# Side-chain swaps in a minibinder against a Solanum β-propeller protein

The binder covers a largely hydrophobic surface of a KIB1-4 β-propeller domain-containing protein from Solanum, made of an exposed strand edge, neighboring strands and their loops.

Target sequence: MVVAEVACPVPLLMLAEKPGKEESREFFDLIKGVTYTMNFPELVGKRCLGVGIPGWIFTADLKGNMNLFHLNSRCLIELPHMNTLENFDYDYHIEFEYYVEKALLSFDPHTNDGYILMINQGVPRSLAYWKPGNTGFITGLF

Starting binder, 66 residues: MVRIEVVNGIIVKIGRYSDFSEEDKEKMKGKPPPAVYIDEEGNKVVIVADEDNPKDIEIVYGFRPN

Folding the sequences together gives this model.
């Protein structure tokens, strides 16, 4: 076969970080019904969200640092800090890693450098986006 | 509470054992969580352990475990 290796087309459920096992993540295969455990020290202490593009996830930590991370290649794309969101309030008693509820990429960053990240921040009425090269998020309207 | 997702055109229900009716629970025994079952309509039902919050689970495609 000319292409000897194929990316797994089967969706996996990525489970949350477990206390005492923070450097690993469990992935449940919906077809085979089995769990794989993988070492991801890059994800310790981070909220992880799917972004609708194979292999990519959005991450946010307790300090408001946000990134895109590719599970296979471990490629990391730094995003502007959470404090660049127009409605961000440091005095709110919320867990920073849960401030973003949903994240969506328009294109795969590996194949298209014109991608856009859209996020839902804290309150469902507040949307924001970011494009590569921007130093902050643009909030409120699309 | 039961989280509902559509994955490759198939409905996937995700929840803890306690989130399902007693009738459904009877059909979803014998495997330690996480576990997958098929309901009468062909939907997938994923039971996760009590320590897992269905809201914190993310669907990932194109990942190749080693």
């Amino acid at each position: 076969m000319v292409v000897a290796e194929v990316a797994c087309p089967v969706p996996l459920l990525m489970l949350a970080e477990k206390p005492g096992k923070e450097e690993s993540r469990e992935f449940f295969d919906l077809i085979k019904g089995v769990t794989y455990t993988m070492n991801f020290p890059e994800l310790v202490g981070k909220r992880c969200l799917g972004v609708g593009i194979p292999g990519w996830i959005f991450t946010a930590d307790l300090k408001g640092n946000m990134n895109l991370f590719h599970l296979n290649s471990r490629c990391l794309i730094e995003l502007p800090h959470m404090n660049t969101l127009e409605n961000f309030d440091y005095d709110y008693h919320i867990e920073f890693e849960y401030y973003v509820e949903k994240a969506l990429l328009s294109f795969d960053p590996h194949t298209n450098d014109g991608y856009i990240l859209m996020i839902n921040q804290g309150v469902p009425r507040s949307l924001a986006y970011w494009k590569p090269g921007n130093t902050g998020f643009i909030t409120g309207l699309f | 509470m039961v989280r509902i997702e559509v994955v490759n055109g198939i409905i996937v229900k995700i929840g803890r054992y306690s989130d399902f009716s007693e009738e459904d629970k009877e059909k979803m025994k014998g495997k330690p969580p996480p576990a997958v079952y098929i309901d009468e309509e062909g939907n997938k039902v994923v039971i996760v352990a009590d320590e897992d919050n269905p809201k914190d689970i993310e669907i990932v495609y194109g990942f190749r475990p080693n």

All structures and effects described here are computed predictions, and no binding has been measured. Each step alters the parent sequence, meaning the best design so far. Numbered positions belong to the binder, while names such as L13 denote target residues.

## The sheet face and the pairing strand

Step 1 swaps V to P at position 46, in strand 4, where valine rests on target L13 and F28. Computed binding goes down sharply, and the model cannot place the binder reliably. Proline lacks a backbone NH and probably disrupts the strand supporting this face.

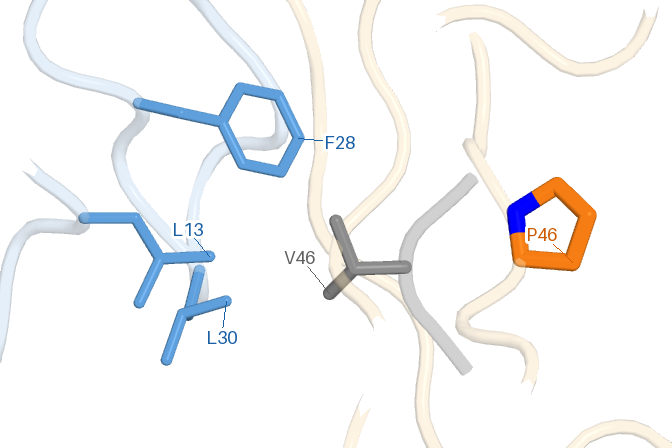
V to P at position 46, laid onto the parent's pose near target L13, F28 and L30, with the old side chain gray, the new one orange and target residues blue. Throughout, dashed lines are the polar contacts of just the one model drawn; the discussion ignores those that don't recur across predictions.

Step 2 combines A to F at position 35, E to P at 51, Y to K at 61 and P to V at 65. The old residues respectively graze F28, touch K18, cover P11 and P54, and meet L12, Y36 and M38. Computed binding goes down. Positions 35 and 51 lose contact, the valine misses L12, and the lysine keeps only a backbone bond to G55. Losing the ring against the target's prolines is one plausible cost.

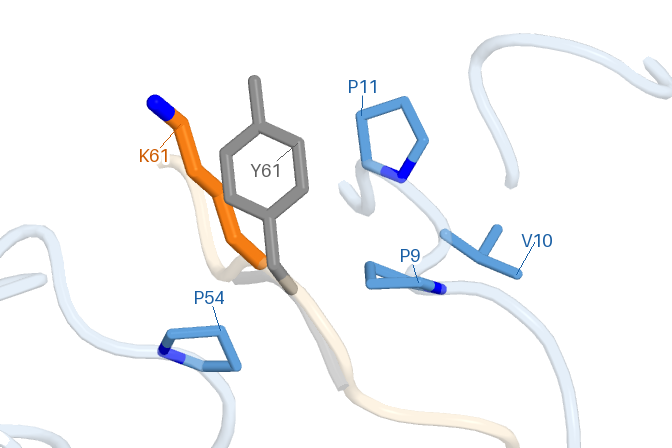
Y to K at position 61, beside target P9, P11 and P54.

Step 3 makes P to F at position 34, I to F at 57, V to K at 60 and R to K at 64. Position 34 starts on F28, 57 on L13 and L15, and 60 on M14 and L71, while 64 brushes N72. Computed binding goes down steeply, leaving no dependable pose. Lysine may suit the nonpolar surroundings of position 60 poorly, though any of these swaps could contribute.

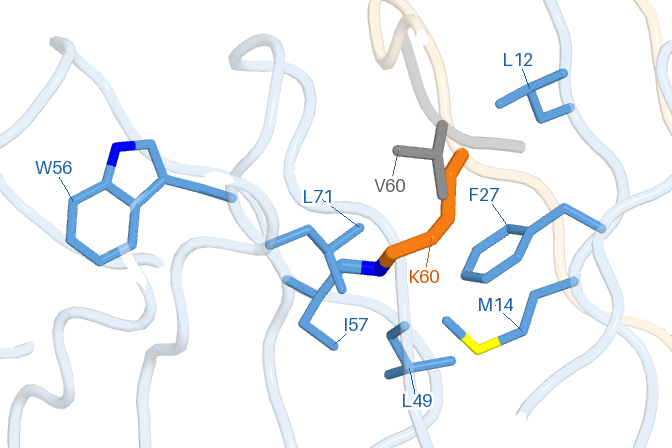
V to K at position 60, near target M14, I57 and L71.

Step 4 brings G to A at position 15, A to S at 35, G to E at 62 and P to I at 65. Position 15 has no stable contact, 35 skims F28, 62 bonds to the C8 backbone, and 65 lies on L12, Y36 and M38. The result is a large drop in computed binding. The glutamate loses the backbone bond and the isoleucine moves to N72, suggesting that the end of strand 5 and the tail are unsettled.

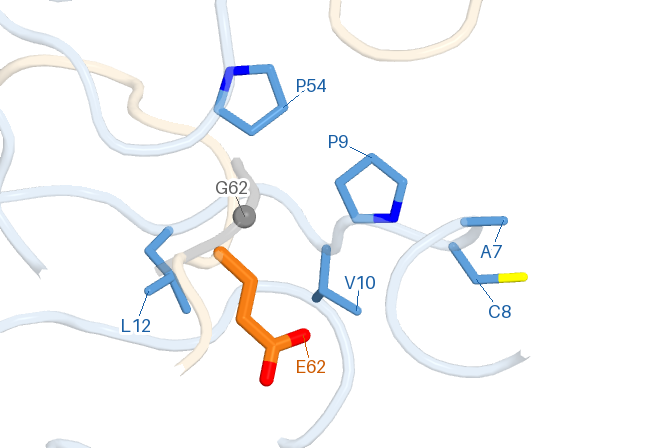
G to E at position 62, among target C8, V10 and L12.

Step 5 swaps only G to Y at position 62, the backbone partner of C8. Computed binding holds about level, and the parent sequence stays. Tyrosine bonds to the V10 backbone and reaches L12, F27, M38, L71 and N72, while the phenylalanine at 63 leaves F27 and M38. One ring apparently substitutes for the other.

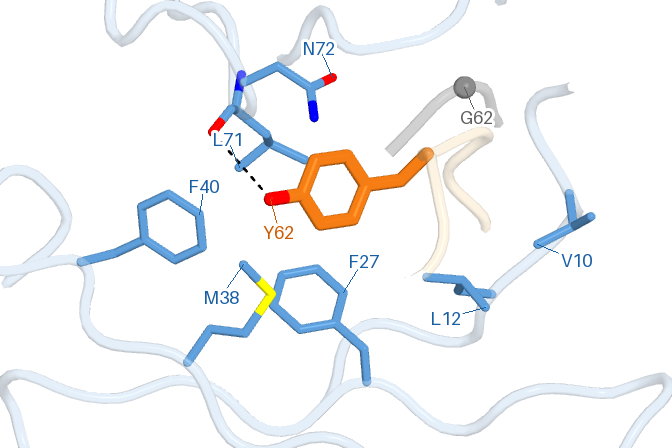
G to Y at position 62, with target L12, F27, M38 and L71.

Step 6 joins I to Y at position 57, E to M at 58, Y to F at 61 and F to I at 63. In the parent, 57 touches L13 and L15, 58 meets L49 and bonds to the G50 backbone, 61 covers P11 and P54, and 63 fills a patch around F27. Computed binding goes down substantially. Much of the packing survives, but 58 loses its bond to G50 and 63 loses F40 and N72. Neither loss clearly explains so large a fall.

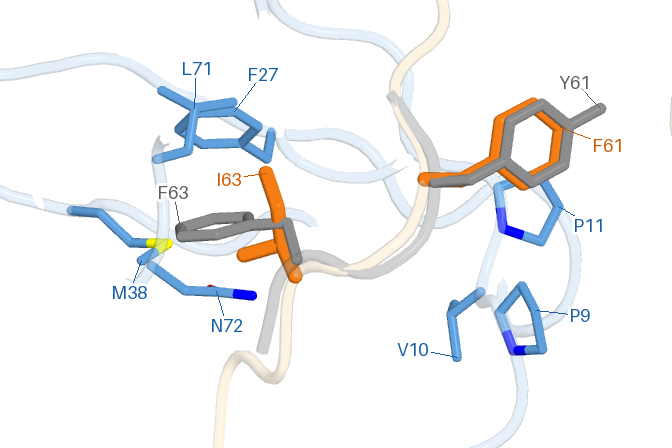
F to I at position 63 and Y to F at 61, near target P11, F27 and M38.

## Strand 1, strand 5 and the flanking loops

Step 7 swaps V to R at position 6, a strand 1 site with no lasting target contact. Computed binding goes up, and this becomes the parent sequence. The arginine makes no lasting contact either, so its effect is presumably indirect. Position 10 gains L30, 12 gains L13 and 44 bonds to the I31 backbone, while 14 and 46 leave L13 and 52 loses its salt bridge to K18.

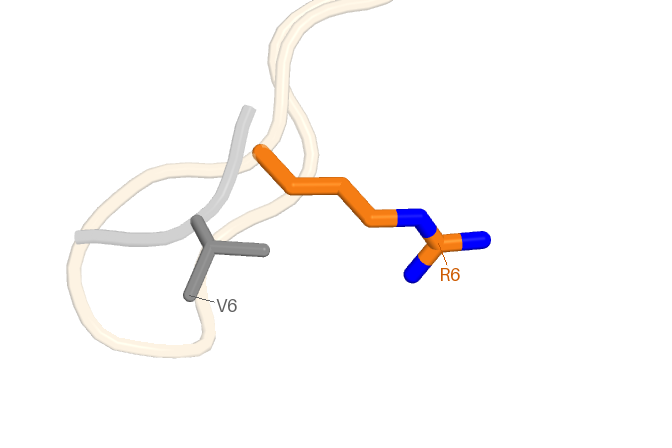
V to R at position 6, with no target residue close enough to draw.

Step 8 swaps V to R at position 60, which bonds to the L12 backbone and now leans on target I57. Computed binding goes down heavily. Arginine keeps the bond and touches M14, but the binder shifts, pulling positions 10 and 12 off L30. A long, charged side chain seems hard to accommodate here.

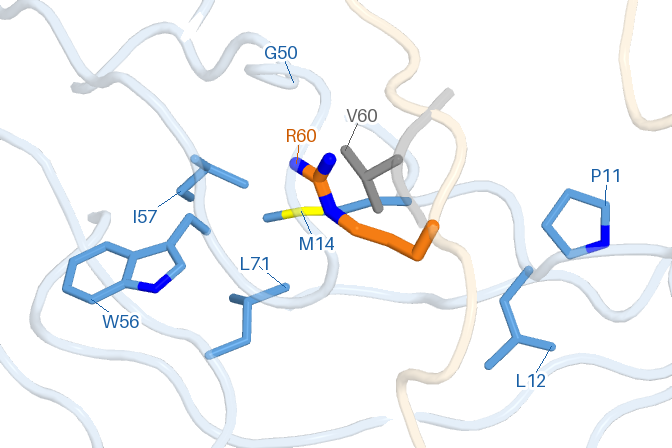
V to R at position 60, near target L12, M14 and I57.

Step 9 combines P to F at position 34, K to W at 44, N to M at 53 and E to K at 58. These sites respectively touch F28, bond to the L30 and I31 backbone, graze A16, and form a salt bridge with R47. Computed binding goes far down as the pose moves. Tryptophan loses the bonds at 44, and lysine at 58 puts a positive charge beside R47; both probably hurt.

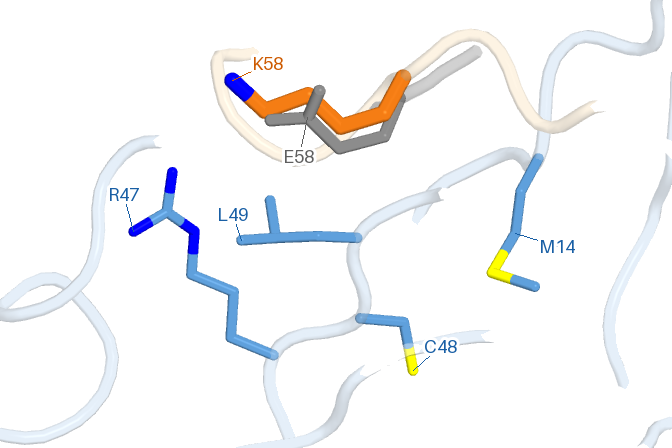
E to K at position 58, beside target R47 and L49.

Step 10 swaps R to K at position 64, which now lies along V10, K32 and Y36 and forms a salt bridge with D29. Computed binding goes down. Lysine gives up those contacts for a hydrogen bond involving backbone at N72, and position 63 leaves A7 and C8. Charge alone seems insufficient, perhaps because arginine's broad, flat tip can both pack and pair.

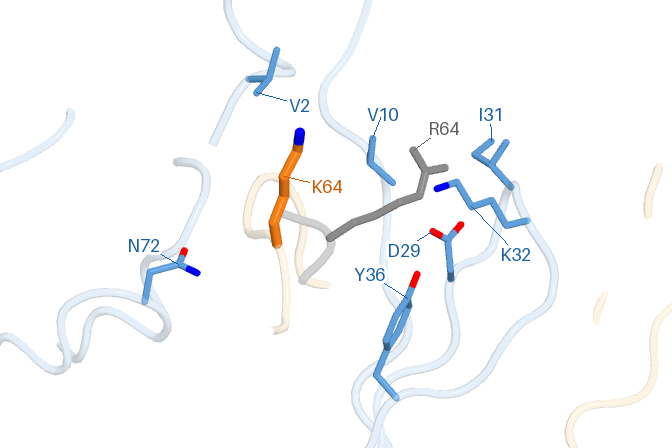
R to K at position 64, with target D29, K32, Y36 and N72.

## Around target L13 and L30

Step 11 swaps I to K at position 10, in strand 2, where isoleucine sits against L30. Computed binding goes down. Lysine finds no stable partner, and position 12 lets go of L13 and L30, suggesting that a nonpolar side chain at 10 helps seat this strand.

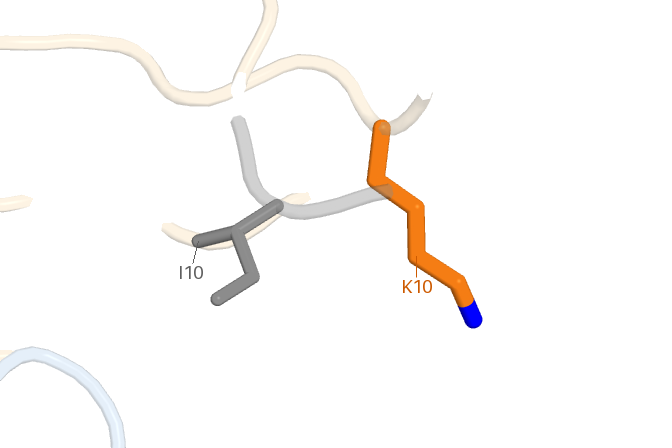
I to K at position 10, with the old binder laid onto the new pose and no target residue near enough to draw.

Step 12 swaps V to S at position 60, next to target I57 and backbone-bonded to L12. Computed binding is essentially unchanged, and the parent is kept. Serine preserves the bond and touches M14. Set beside arginine, this suggests that compactness matters more here than hydrophobicity.

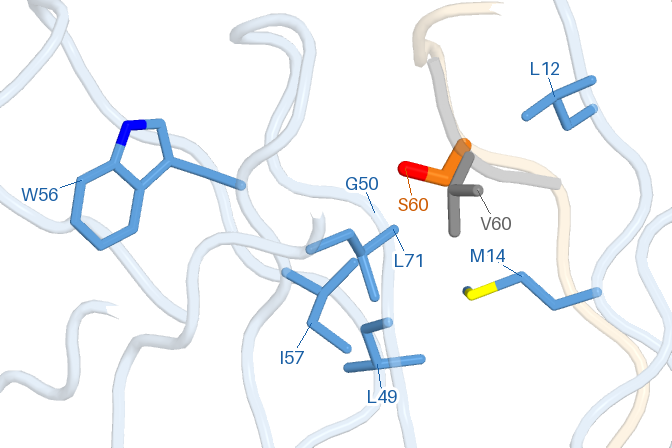
V to S at position 60, near target L12, M14 and I57.

Step 13 swaps V to H at position 12, which spans L13 and L30. Computed binding goes down by a wide margin. Histidine retains only L30, while position 10 loses L30 and 48 loses L13. The larger, polar ring probably fits badly between the leucines.

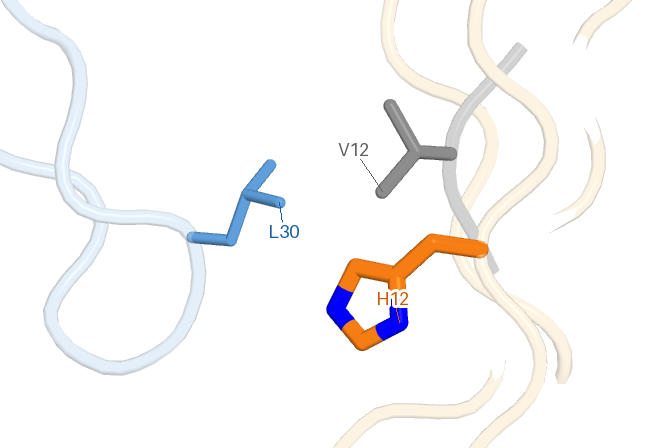
V to H at position 12 beside target L30, with the old binder laid onto the new pose.

Step 14 makes P to K at position 34, D to P at 50, D to E at 56 and I to V at 59. Beforehand, 34 rests on F28, 50 brushes A16, 56 touches A16 and hydrogen-bonds to Y98, and 59 skims L13 and L30. A steep fall in computed binding follows. Positions 34 and 36 both leave F28, and the glutamate trades Y98 for a backbone bond with A16. Uncovering F28 may explain part of the loss.

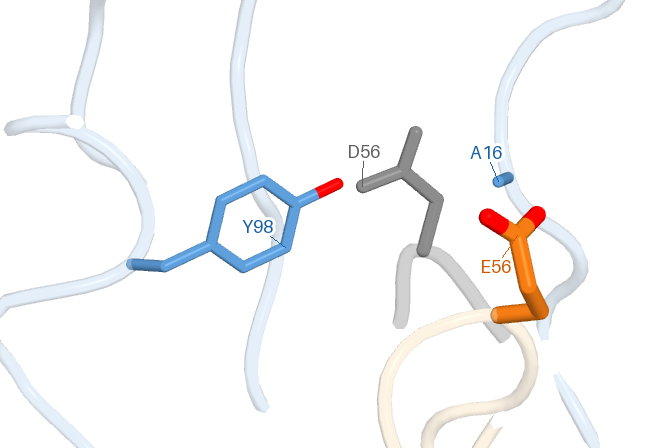
D to E at position 56, with target A16 and Y98.

## The proline-rich edge and adjacent strands

Step 15 combines V to F at position 7, I to V at 10, I to V at 59 and Y to R at 61. Originally 7 touches P11, 10 touches L30, 59 has only glancing contacts, and 61 covers P9, V10, P11 and P54. Computed binding goes down sharply. Phenylalanine turns to L30, which position 10 now scarcely reaches, and arginine keeps just the G55 backbone bond. Exposing the target's prolines is a likely contributor.

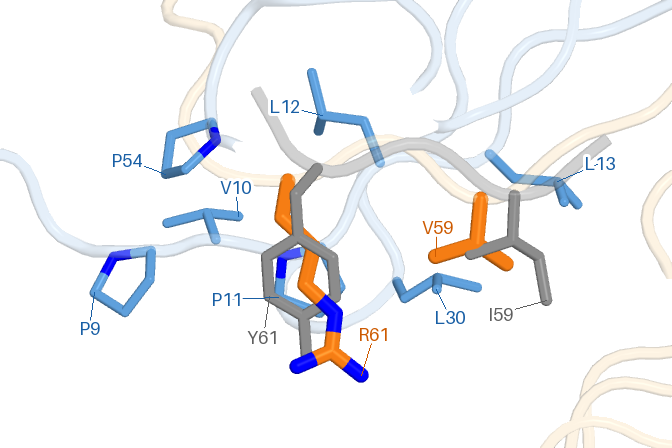
Y to R at position 61 and I to V at 59, near target P9, P11, L13 and P54.

Step 16 brings V to A at position 7, D to E at 56, I to P at 59 and Y to K at 61. In the parent, 7 and 61 share P11, 56 bonds to Y98, and 59 skims L13. Computed binding goes down. The pose shifts, with the glutamate still bonded to Y98 and the proline against P11 and L13. Alanine and lysine cover less of the proline cluster, which may outweigh that added packing.

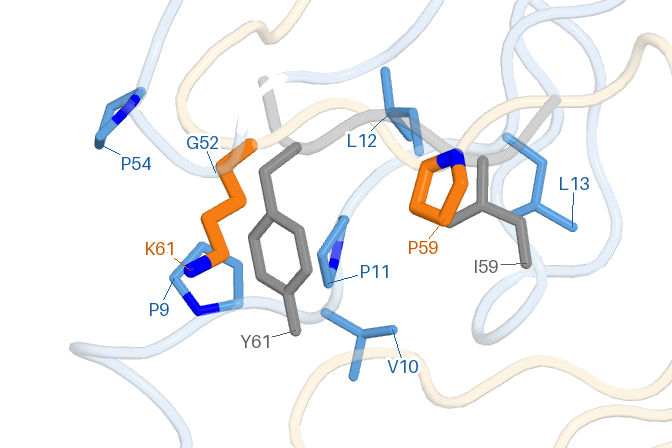
Y to K at position 61 and I to P at 59, near target P11, L13 and P54.

Step 17 makes N to D at position 8, M to I at 28, P to K at 33 and F to Y at 63. Position 8 grazes P11, 28 and 33 have no stable contact, and 63 lies on A7, C8, P9, P54 and N72. Computed binding goes up, and all four swaps enter the parent sequence. Tyrosine keeps those partners except N72, and lysine brushes T35. These small differences do not explain the gain or single out a swap.

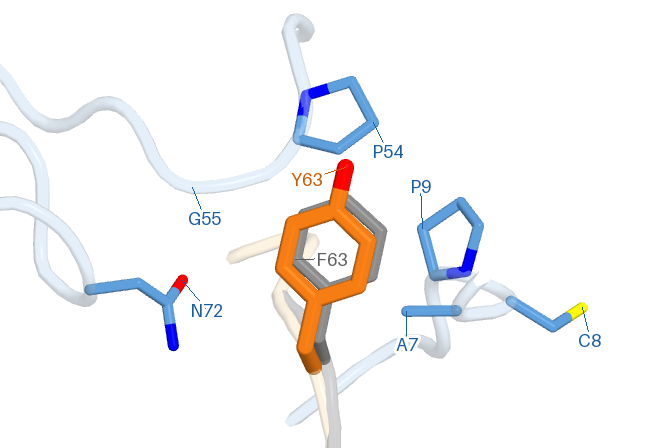
F to Y at position 63, against target A7, C8, P9 and P54.

Step 18 combines I to M at position 10, V to F at 46, V to F at 48 and K to F at 55. Position 10 touches L30, 46 touches F28 and L30, 48 touches L13, and 55 lies on Y98 with a salt bridge to E95. Computed binding goes down. The ring at 48 adds L15 and F28, but the salt bridge disappears, as do the bonds from 44 to L30 and I31. Extra bulk apparently fails to repay the lost polar contacts.

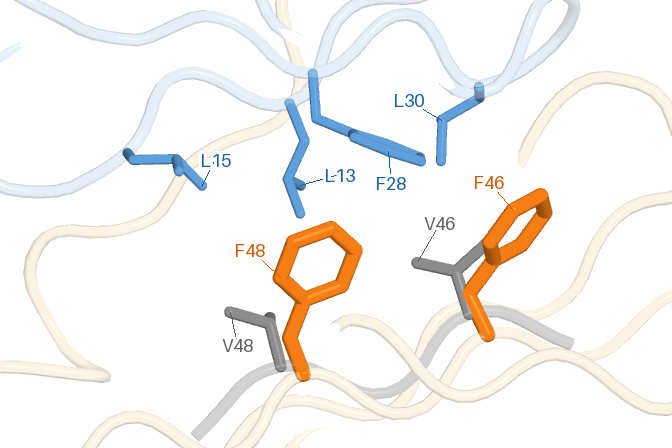
V to F at positions 46 and 48, over target L13, L15, F28 and L30.

Step 19 joins E to N at position 58, Y to G at 61, G to K at 62 and R to L at 64. In the parent, 58 pairs with R47, 61 covers the prolines, 62 bonds to the V10 backbone, and 64 pairs with D29. Computed binding goes down. The backbone pairing persists and lysine reaches L12, M38, L71 and N72, but both salt bridges and the ring packing at 61 vanish, probably a poor exchange.

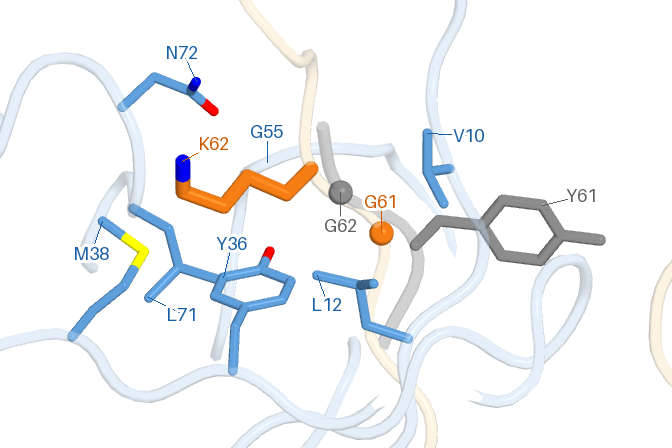
G to K at position 62 and Y to G at 61, near target V10, L12, M38 and G55.

## What the predictions favor

The best design carries the swaps from steps 7 and 17. Its interface is modelled with confidence, and its computed binding is far above that of the start.

Final sequence: MVRIERVDGIIVKIGRYSDFSEEDKEKIKGKPKPAVYIDEEGNKVVIVADEDNPKDIEIVYGYRPN

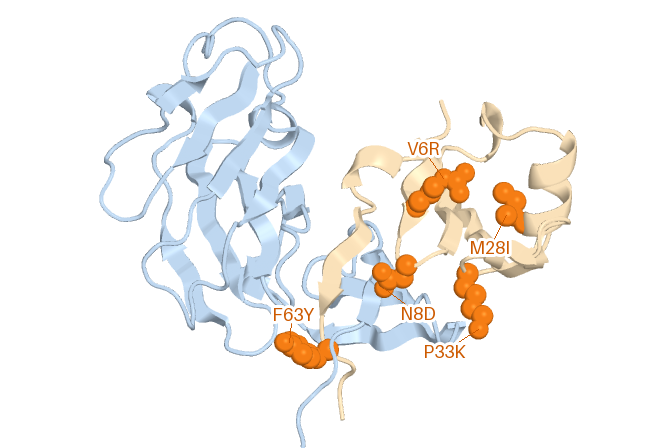
The final complex, with the target pale blue, the binder pale orange and side chains that differ from the start as orange spheres.

The predictions favor an edge strand whose backbone at positions 58, 60, 61 and 62 pairs with target M14, L12, G55 and V10. Position 60 does best with a compact residue, valine or serine, while 62 accepts glycine or tyrosine. Aromatic rings at 61 and 63 cover the target's prolines, although their value is inferred from combined swaps.

Over target L13, F28 and L30, the favored face is modestly sized and nonpolar, with isoleucine at 10, proline at 34 and valine at 12, 36, 46 and 48. At the rim, arginine at 64 pairs with D29, and arginine at 6 helps without a direct contact. With less certainty, the models also favor glutamate at 58 for R47, lysine at 55 for E95 and lysine at 44 for the L30 and I31 backbone. They disfavor proline at 46, lysine at 10 or 64, histidine at 12 and a long, charged side chain at 60.